Engineer: How does an antibody cover a patch of aromatic and aliphatic side chains while accommodating the charges and amides around it? The site is on RsfS, a ribosomal silencing factor from Bacteroidota.

The target sequence: MTALSSKNKTTTLEEAIVDGLLEKKGKDAVIMDFSKMQNIAFERFIICSGSSTTQVNAIADAIIDSTITQCKEKPWHTEGRNNAEWILLDYGNIVVHIFLPEKREFYKLEDLWADAIMKPIEER

The starting Fv, numbered sequentially along each chain: VH: QVQLQQSDAELVKPGASVKISCKASGYTFTKNFMHWAKQKPEQGLEWIGYIDPSDDKTKYNEKFKGKATLTADKSSSTAYMQLNSLTSEDSAVYFCKRNTLSHWGQGTTLTVSS VL: DIQMTQSPASLSVSVGETVTITCRASENIDHVLAWYQQKQGKSPQLLVYAALLPGDGVPSRFSGSGSGTQYSLKINSLQSEDFGSYYCQHQYSTPLTFGGGTRLEIK

A model of the two together, with the target as the first chain:
Amino acid sequence: MTALSSKNKTTTLEEAIVDGLLEKKGKDAVIMDFSKMQNIAFERFIICSGSSTTQVNAIADAIIDSTITQCKEKPWHTEGRNNAEWILLDYGNIVVHIFLPEKREFYKLEDLWADAIMKPIEER
Amino acid sequence: QVQLQQSDAELVKPGASVKISCKASGYTFTKNFMHWAKQKPEQGLEWIGYIDPSDDKTKYNEKFKGKATLTADKSSSTAYMQLNSLTSEDSAVYFCKRNTLSHWGQGTTLTVSS
Amino acid sequence: DIQMTQSPASLSVSVGETVTITCRASENIDHVLAWYQQKQGKSPQLLVYAALLPGDGVPSRFSGSGSGTQYSLKINSLQSEDFGSYYCQHQYSTPLTFGGGTRLEIK
């Protein structure tokens, strides 16, 4: 039981994901918005970093708990929970990527779509 | 537009060295790794290694240590691969590649022949 | 080093058929795998990354699946432009090894 997003009683899936990742101190978080691009199977990525595999898993748990609590949504598919170097939470139109920083730097997923709209996530 | 323009095909003698270039444009050169791969017609693709142009750190497939040397020139946004002590086994098409998931150069054909 | 065993090595099929290509990793690669298409005389092009996610501009008839050590690329309703070679590559740890490739030919 919590006042998750302060005064807002209708929480979007995106907002619930952001609330969860910030609760567990997800770093360098960004939303990639693909809605203006053609032939993309998803609408958004939400990407952040955790400093350890323990924190990466904790961020994933916090996101899932937040989306269940606030939106009654669960990911359709998850990958990477065992090693927790890169966790993927697939909500369909939104895909969440949680990385160790060196893995994020190595893959540079953000750079794959130059035309996506990039929206940094700030603390509220 | 991201573009990786590789140097022209090379015909060289055994024992020589060659330096293949890969000129990058359409992105900030120092913010991405440059990978290199070898392709022989019958043996498919092999990963050679990468360089981080921001600090010149490299990682090599052990198979290519001593054979390949990766360098980068920030001022010209160009990555280089030098291949030493060439033999007929080095005859292949060599590709540069932006990061693990992004754009490939057009390939440079190396022919090592007496 | 993680070895990638790709099958089949070649396939002869007709336009409109559905094709599945598989890659087996010698160790768990935790979905860190890409699929590439390469047409004769061209550079490889990304089809799928993270085992599941389509690359930029990739038609929906291409889909990736799998986890752990077993991965597949499926091509539904083959088009004439889909003939060529296909490669998987794990990107889990260095060296980033490729599968042996699959040559897809018109029957």
């Amino acid at each position: 039981m919590t006042a998750l997003s302060s005064k807002n009683k209708t929480t979007t899936l995106e907002e619930a994901i952001v609330d969860g990742l910030l609760e567990k101190k997800g770093k360098d978080a960004v939303i990639m918005d693909f809605s203006k691009m053609q032939n993309i199977a998803f609408e958004r990525f939400i990407i952040c970093s955790g400093s350890s595999t323990t924190q990466v898993n904790a961020i994933a748990d916090a996101i899932i708990d937040s989306t269940i609590t606030q939106c009654k949504e669960k990911p359709w598919h998850t990958e990477g929970r065992n090693n927790a170097e890169w966790i993927l939470l697939d909500y369909g139109n939104i895909v969440v990527h949680i990385f160790l920083p060196e893995k994020r730097e190595f893959y540079k997923l953000e750079d794959l779509w130059a035309d996506a709209i990039m929206k940094p996530i700030e603390e509220r | 537009q991201v573009q990786l323009q590789q140097s022209d095909a090379e015909l060289v003698k055994p024992g020589a060295s060659v330096k293949i270039s890969c000129k990058a444009s359409g992105y900030t050169f120092t913010k991405n790794f440059m990978h290199w791969a070898k392709q022989k017609p019958e043996q498919g693709l092999e990963w050679i290694g990468y360089i981080d142009p921001s600090d010149d750190k490299t990682k090599y497939n052990e198979k290519f240590k001593g054979k390949a040397t990766l360098t980068a020139d920030k001022s010209s946004s160009t990555a280089y691969m030098q291949l030493n002590s060439l033999t007929s086994e080095d005859s292949a098409v060599y590709f540069c590649k932006r990061n693990t998931l992004s754009h490939w150069g057009q390939g440079t054909t190396l022919t090592v022949s007496s | 080093d993680i070895q990638m065993t790709q099958s089949p090595a070649s396939l002869s099929v007709s336009v409109g058929e559905t094709v599945t290509i598989t890659c087996r990793a010698s160790e768990n690669i935790d979905h860190v795998l890409a699929w590439y298409q390469q047409k004769q005389g061209k550079s490889p092009q990304l089809l799928v990354y993270a085992a599941l996610l389509p690359g930029d501009g990739v038609p929906s008839r291409f889909s990736g699946s799998g986890s752990g050590t077993q991965y597949s690329l499926k091509i539904n309703s083959l088009q004439s432009e889909d003939f060529g070679s296909y490669y998987c590559q794990h990107q889990y740890s260095t060296p980033l090894t490729f599968g042996g490739g699959t040559r897809l030919e018109i029957k």

Analyst: Every structure and outcome here is computed, and none is measured.

Engineer: What does heavy-chain F33P do? F33 rests against target F106.

Analyst: Predicted binding is essentially unchanged, so F33 stays. Proline makes no lasting contact, but heavy-chain N99 gains a hydrogen bond to the target's Y107 backbone, which may compensate.

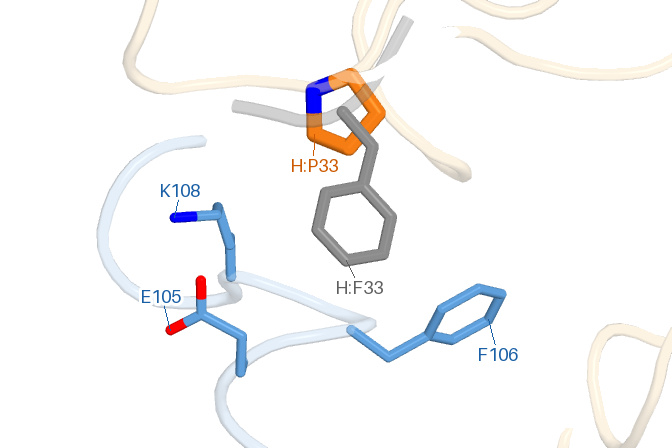
Heavy-chain F33P near target E105, F106 and K108, with the old side chain gray, the new one orange and target residues blue. In every panel, a dashed line is a polar contact in that particular model; only those that persist from model to model count as bonds in the text.

Engineer: Heavy-chain N32 hydrogen-bonds to target D111. What about N32E?

Analyst: Predicted affinity is far lower, and no reliable binding geometry emerges. Glutamate probably puts a repelling charge beside the aspartate.

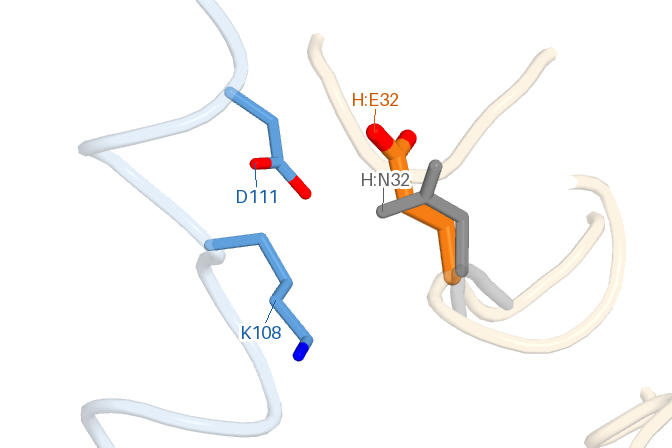
Heavy-chain N32E, laid onto the earlier design's pose, near target K108 and D111.

Engineer: And light-chain L96I, where leucine contacts target F106?

Analyst: It underperforms in silico, with an uncertain pose. Isoleucine branches closer to the backbone and may fit the ring less well.

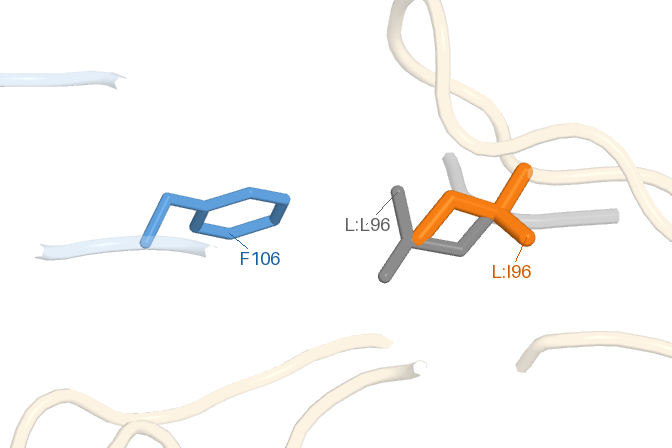
Light-chain L96I beside target F106.

Engineer: Light-chain D30 lies against target G80, near the like charge of target E79. How does D30N fare?

Analyst: Predicted binding is reduced, and the contacts cannot be trusted. Simply removing the charge does not seem to help.

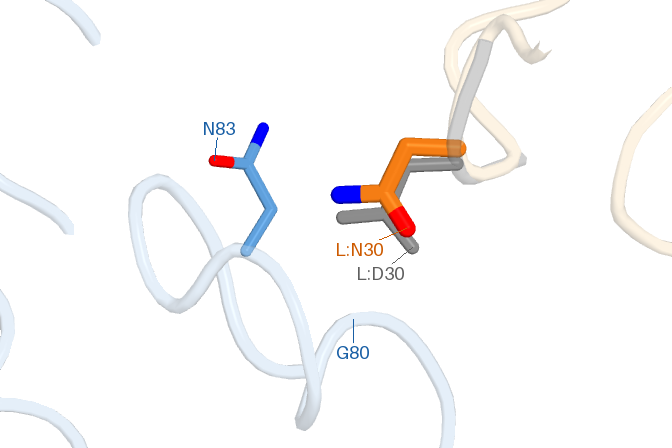
Light-chain D30N near target G80 and N83.

Engineer: Take heavy-chain L101Y with light-chain V32L/Y49E. L101 touches target L112, V32 touches target W86 and Y107, and Y49 covers target F45, L109, L112 and W113.

Analyst: The calculation strongly disfavors this variant and settles on no pose. Burying a glutamate or crowding the surface with larger side chains could be responsible, but the mutations cannot be judged separately.

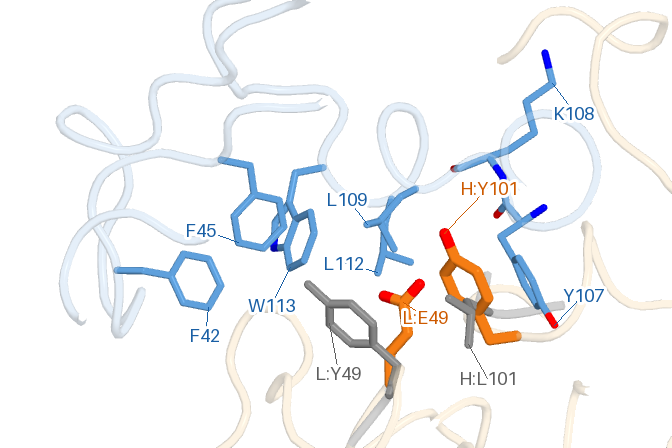
Light-chain Y49E and heavy-chain L101Y, laid onto the earlier design's pose, near target F45, L109, L112 and W113.

Engineer: What if light-chain Y49R alone replaces the tyrosine on that patch?

Analyst: It is predicted to be severely damaging. The pose is unreliable, but a charge would probably pay heavily for shedding water among these hydrophobic side chains.

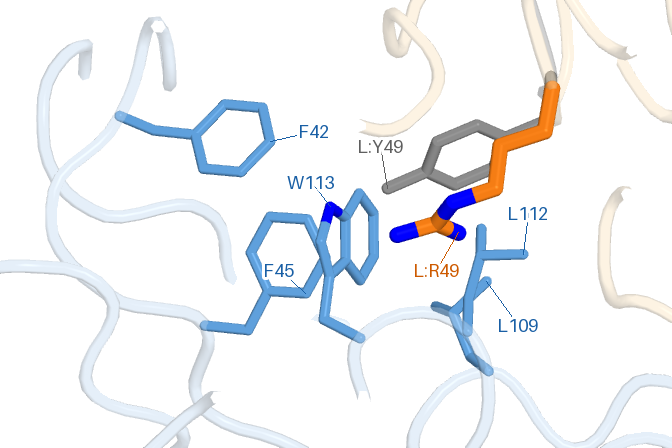
Light-chain Y49R, laid onto the earlier design's pose, near target F45, L109, L112 and W113.

Engineer: And light-chain Y49M, at the same spot?

Analyst: It is predicted to be tolerated, with no real gain, so tyrosine stays. Methionine covers the same target residues, suggesting that nonpolar contact matters more than the ring.

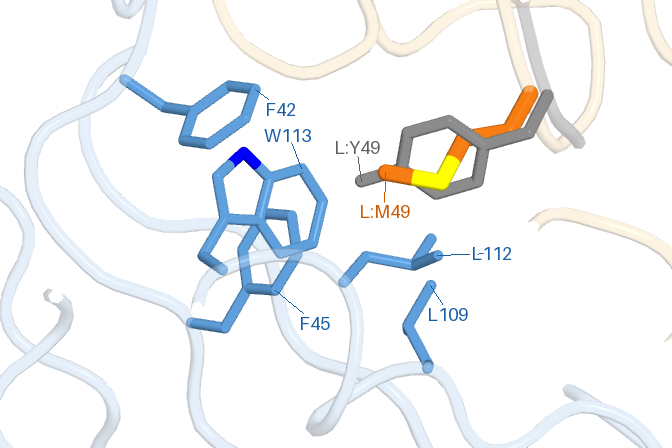
Light-chain Y49M near target F45, L109, L112 and W113.

Engineer: Consider heavy-chain K31R/R98E with light-chain Y92F. K31 hydrogen-bonds through its backbone to target K108, R98 grazes target D111, and Y92 hydrogen-bonds to target N83.

Analyst: Predicted affinity is lower, with no dependable pose. A new acid near target D111 and the loss of tyrosine's hydroxyl are both plausible causes, though neither is isolated.

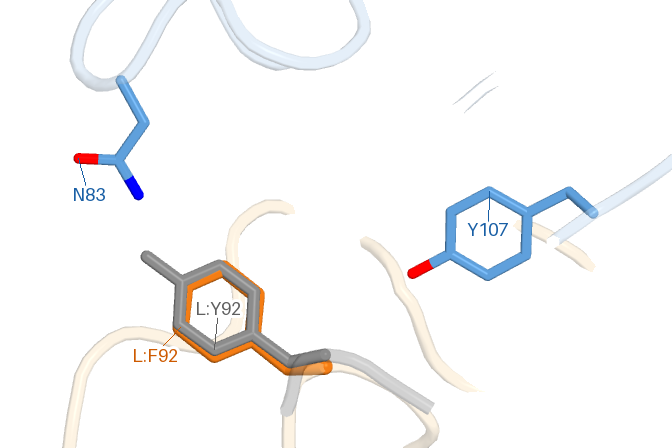
Light-chain Y92F near target N83 and Y107.

Engineer: Light-chain H31 sits against target E79. What happens with H31R?

Analyst: The variant underperforms badly in silico. Opposite charges might be expected to pair, but no trustworthy pose supports that. Arginine may be too long for this space.

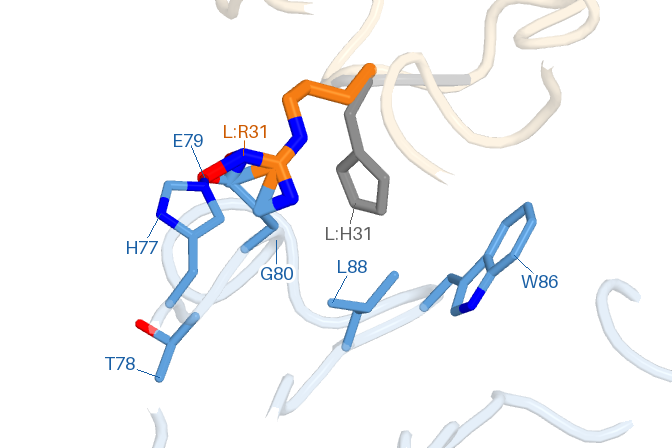
Light-chain H31R near target E79, W86 and L88.

Engineer: What about light-chain D56E, where aspartate touches target W113?

Analyst: Predicted affinity is much higher, making this the best design so far. Glutamate keeps that contact. Elsewhere, heavy-chain R98 gains a hydrogen bond to the target's D111 backbone and light-chain H31 reaches target W86, while heavy-chain T100 leaves target Y107. The interface may settle differently, but the local contact does not explain so large a gain.

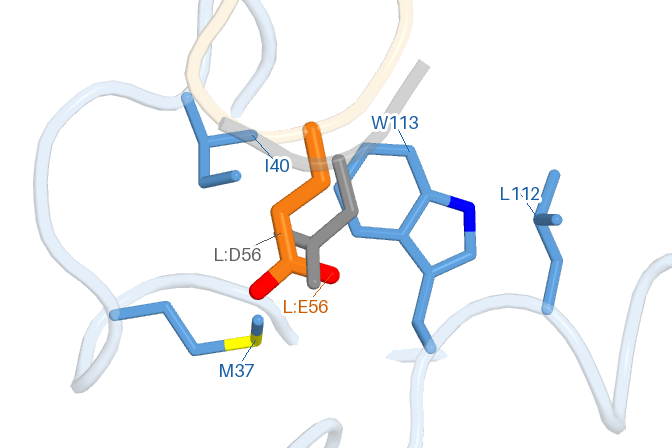
Light-chain D56E near target M37, L112 and W113.

Engineer: On that background, light-chain D30 still touches target G80. What does D30E do?

Analyst: Predicted binding is improved, and this mutation is carried forward too. Glutamate keeps target G80, reaches N82 and N83 in the same loop, and hydrogen-bonds to N82. The extra methylene probably brings its carboxylate within range of the loop's donors.

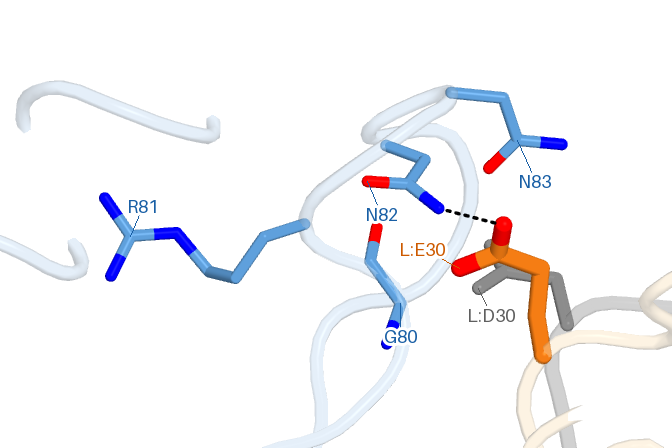
Light-chain D30E beside target G80, R81, N82 and N83.

Engineer: Light-chain S93 has no persistent target contact. Does S93D change anything?

Analyst: Predicted affinity is about level, so serine stays. Aspartate finds no partner either, and although light-chain E30 loses its hold on target N82, the overall result hardly moves.

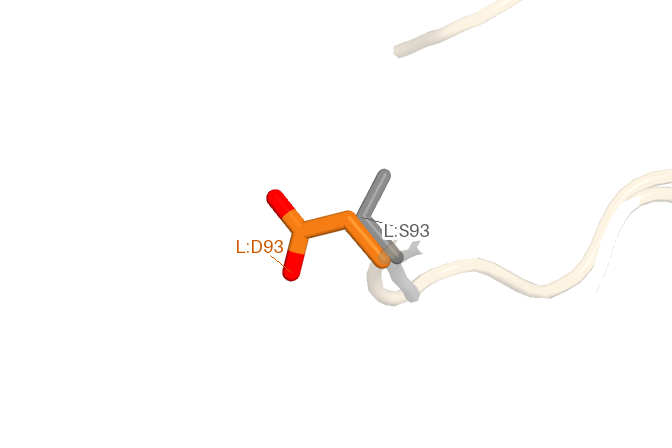
Light-chain S93D, with no target residue close enough to be drawn.

Engineer: How about light-chain Y49V/E56D/Y92H? Y49 now contacts target L109, L112 and W113, hydrogen-bonding to W113. E56 touches target W113 near the like charge of target D115, and Y92 lies against target N83 and hydrogen-bonds to it.

Analyst: The variant outperforms the best design so far in silico and replaces it. Valine keeps the nonpolar contacts without the hydrogen bond, aspartate still touches target W113 without that close like charge, and histidine retains a hydrogen bond to target N83. Light-chain L46 also gains contact with target L112, and light-chain E30 bonds to the target's N83 backbone. This comparison alone cannot divide the credit.

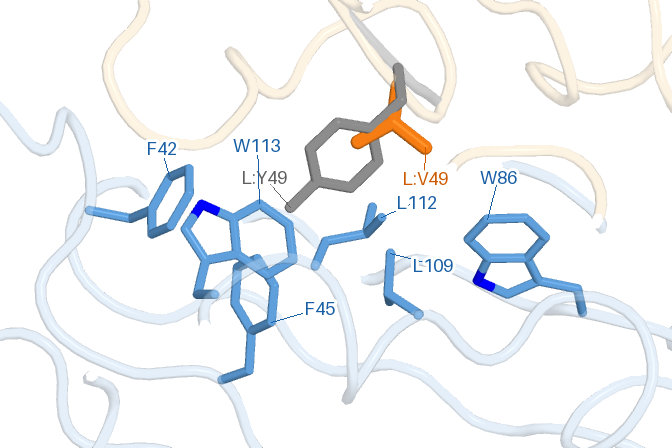
Light-chain Y49V near target F45, L109, L112 and W113.

Engineer: Heavy-chain N32 now only brushes target K108 and D111. How does N32E fare in this setting?

Analyst: Again the calculation strongly disfavors it. This time the model places the glutamate close to target D111, supporting repulsion as the reason. Even a position with little contact can be sensitive to charge.

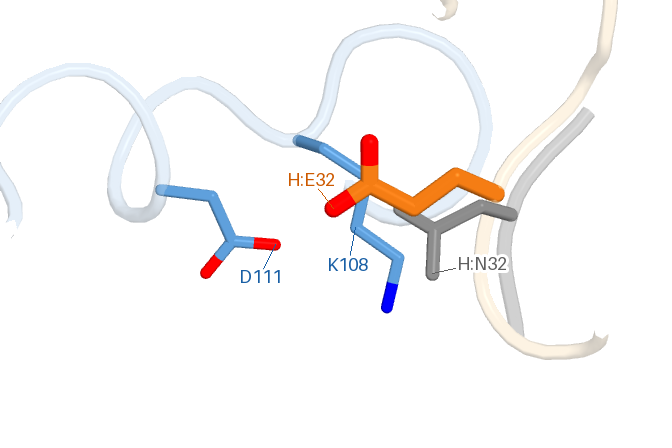
Heavy-chain N32E near target K108 and D111.

Engineer: Light-chain V49 contacts target L109, L112 and W113. What does restoring tyrosine, V49Y, do?

Analyst: Predicted binding is reduced, so valine stays and earns some individual credit. Tyrosine adds target F45, and heavy-chain N32 regains its bond to target D111, but heavy-chain K31 loses its backbone bond to target K108. The smaller side chain may let the Fv seat better, though the contacts do not establish that.

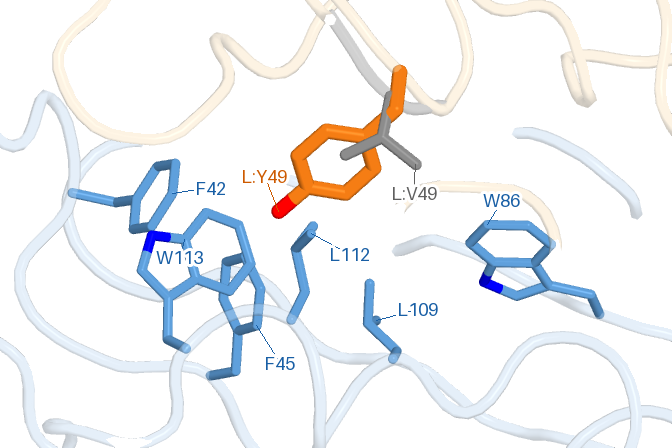
Light-chain V49Y near target F45, L109, L112 and W113.

Engineer: And light-chain E30D? E30 lies along target G80, N82 and N83 and bonds to the N83 backbone.

Analyst: Predicted affinity is lower, so glutamate stays. Aspartate still touches target G80 and hydrogen-bonds to N83, but no longer reaches N82. That again suggests length matters along this loop.

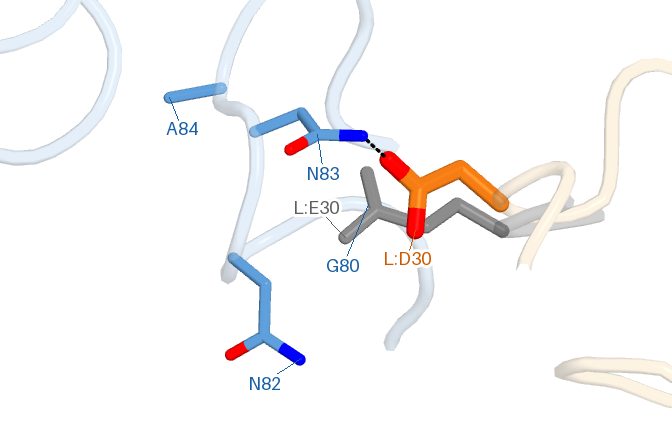
Light-chain E30D near target G80, N82, N83 and A84.

Engineer: Which design comes out best overall?

Analyst: The one carrying light-chain D30E/Y49V/Y92H, with light-chain position 56 back at aspartate and the heavy chain unchanged. Its predicted affinity is far higher than the starting design's, and its interface is modelled with confidence.

Its sequence: VH: QVQLQQSDAELVKPGASVKISCKASGYTFTKNFMHWAKQKPEQGLEWIGYIDPSDDKTKYNEKFKGKATLTADKSSSTAYMQLNSLTSEDSAVYFCKRNTLSHWGQGTTLTVSS VL: DIQMTQSPASLSVSVGETVTITCRASENIEHVLAWYQQKQGKSPQLLVVAALLPGDGVPSRFSGSGSGTQYSLKINSLQSEDFGSYYCQHQHSTPLTFGGGTRLEIK

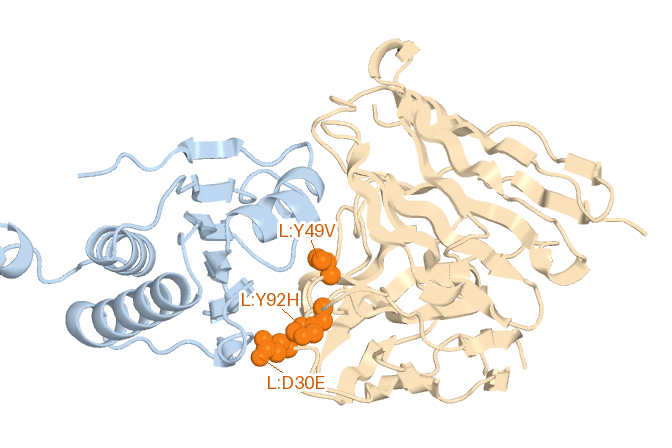
The whole final complex, with the target pale blue, the binder pale orange and side chains that differ from the start as orange spheres.

Engineer: What does this target want from a binder?

Analyst: The predictions favor nonpolar cover over target L109, L112 and W113, supplied by light-chain L46 and V49 and heavy-chain L101. At light-chain 49, compact valine beats tyrosine, and methionine is tolerated. Target F106 is surrounded by heavy-chain F33, H35, Y50 and T100, although the F33 ring appears dispensable. Light-chain H31, V32 and A50 meet target W86.

Around that core, the predictions favor polar groups with suitable reach. Light-chain E30 spans the target's G80 to N83 loop, light-chain H92 hydrogen-bonds to target N83, and heavy-chain R98 forms a salt bridge with target D111. Both acids at light-chain 56 touch target W113, and glutamate's advantage is shown only in the starting background.

The calculations argue against glutamate at heavy-chain 32, charge at light-chain 49, arginine at light-chain 31, isoleucine at light-chain 96, and the shorter aspartate or asparagine at light-chain 30.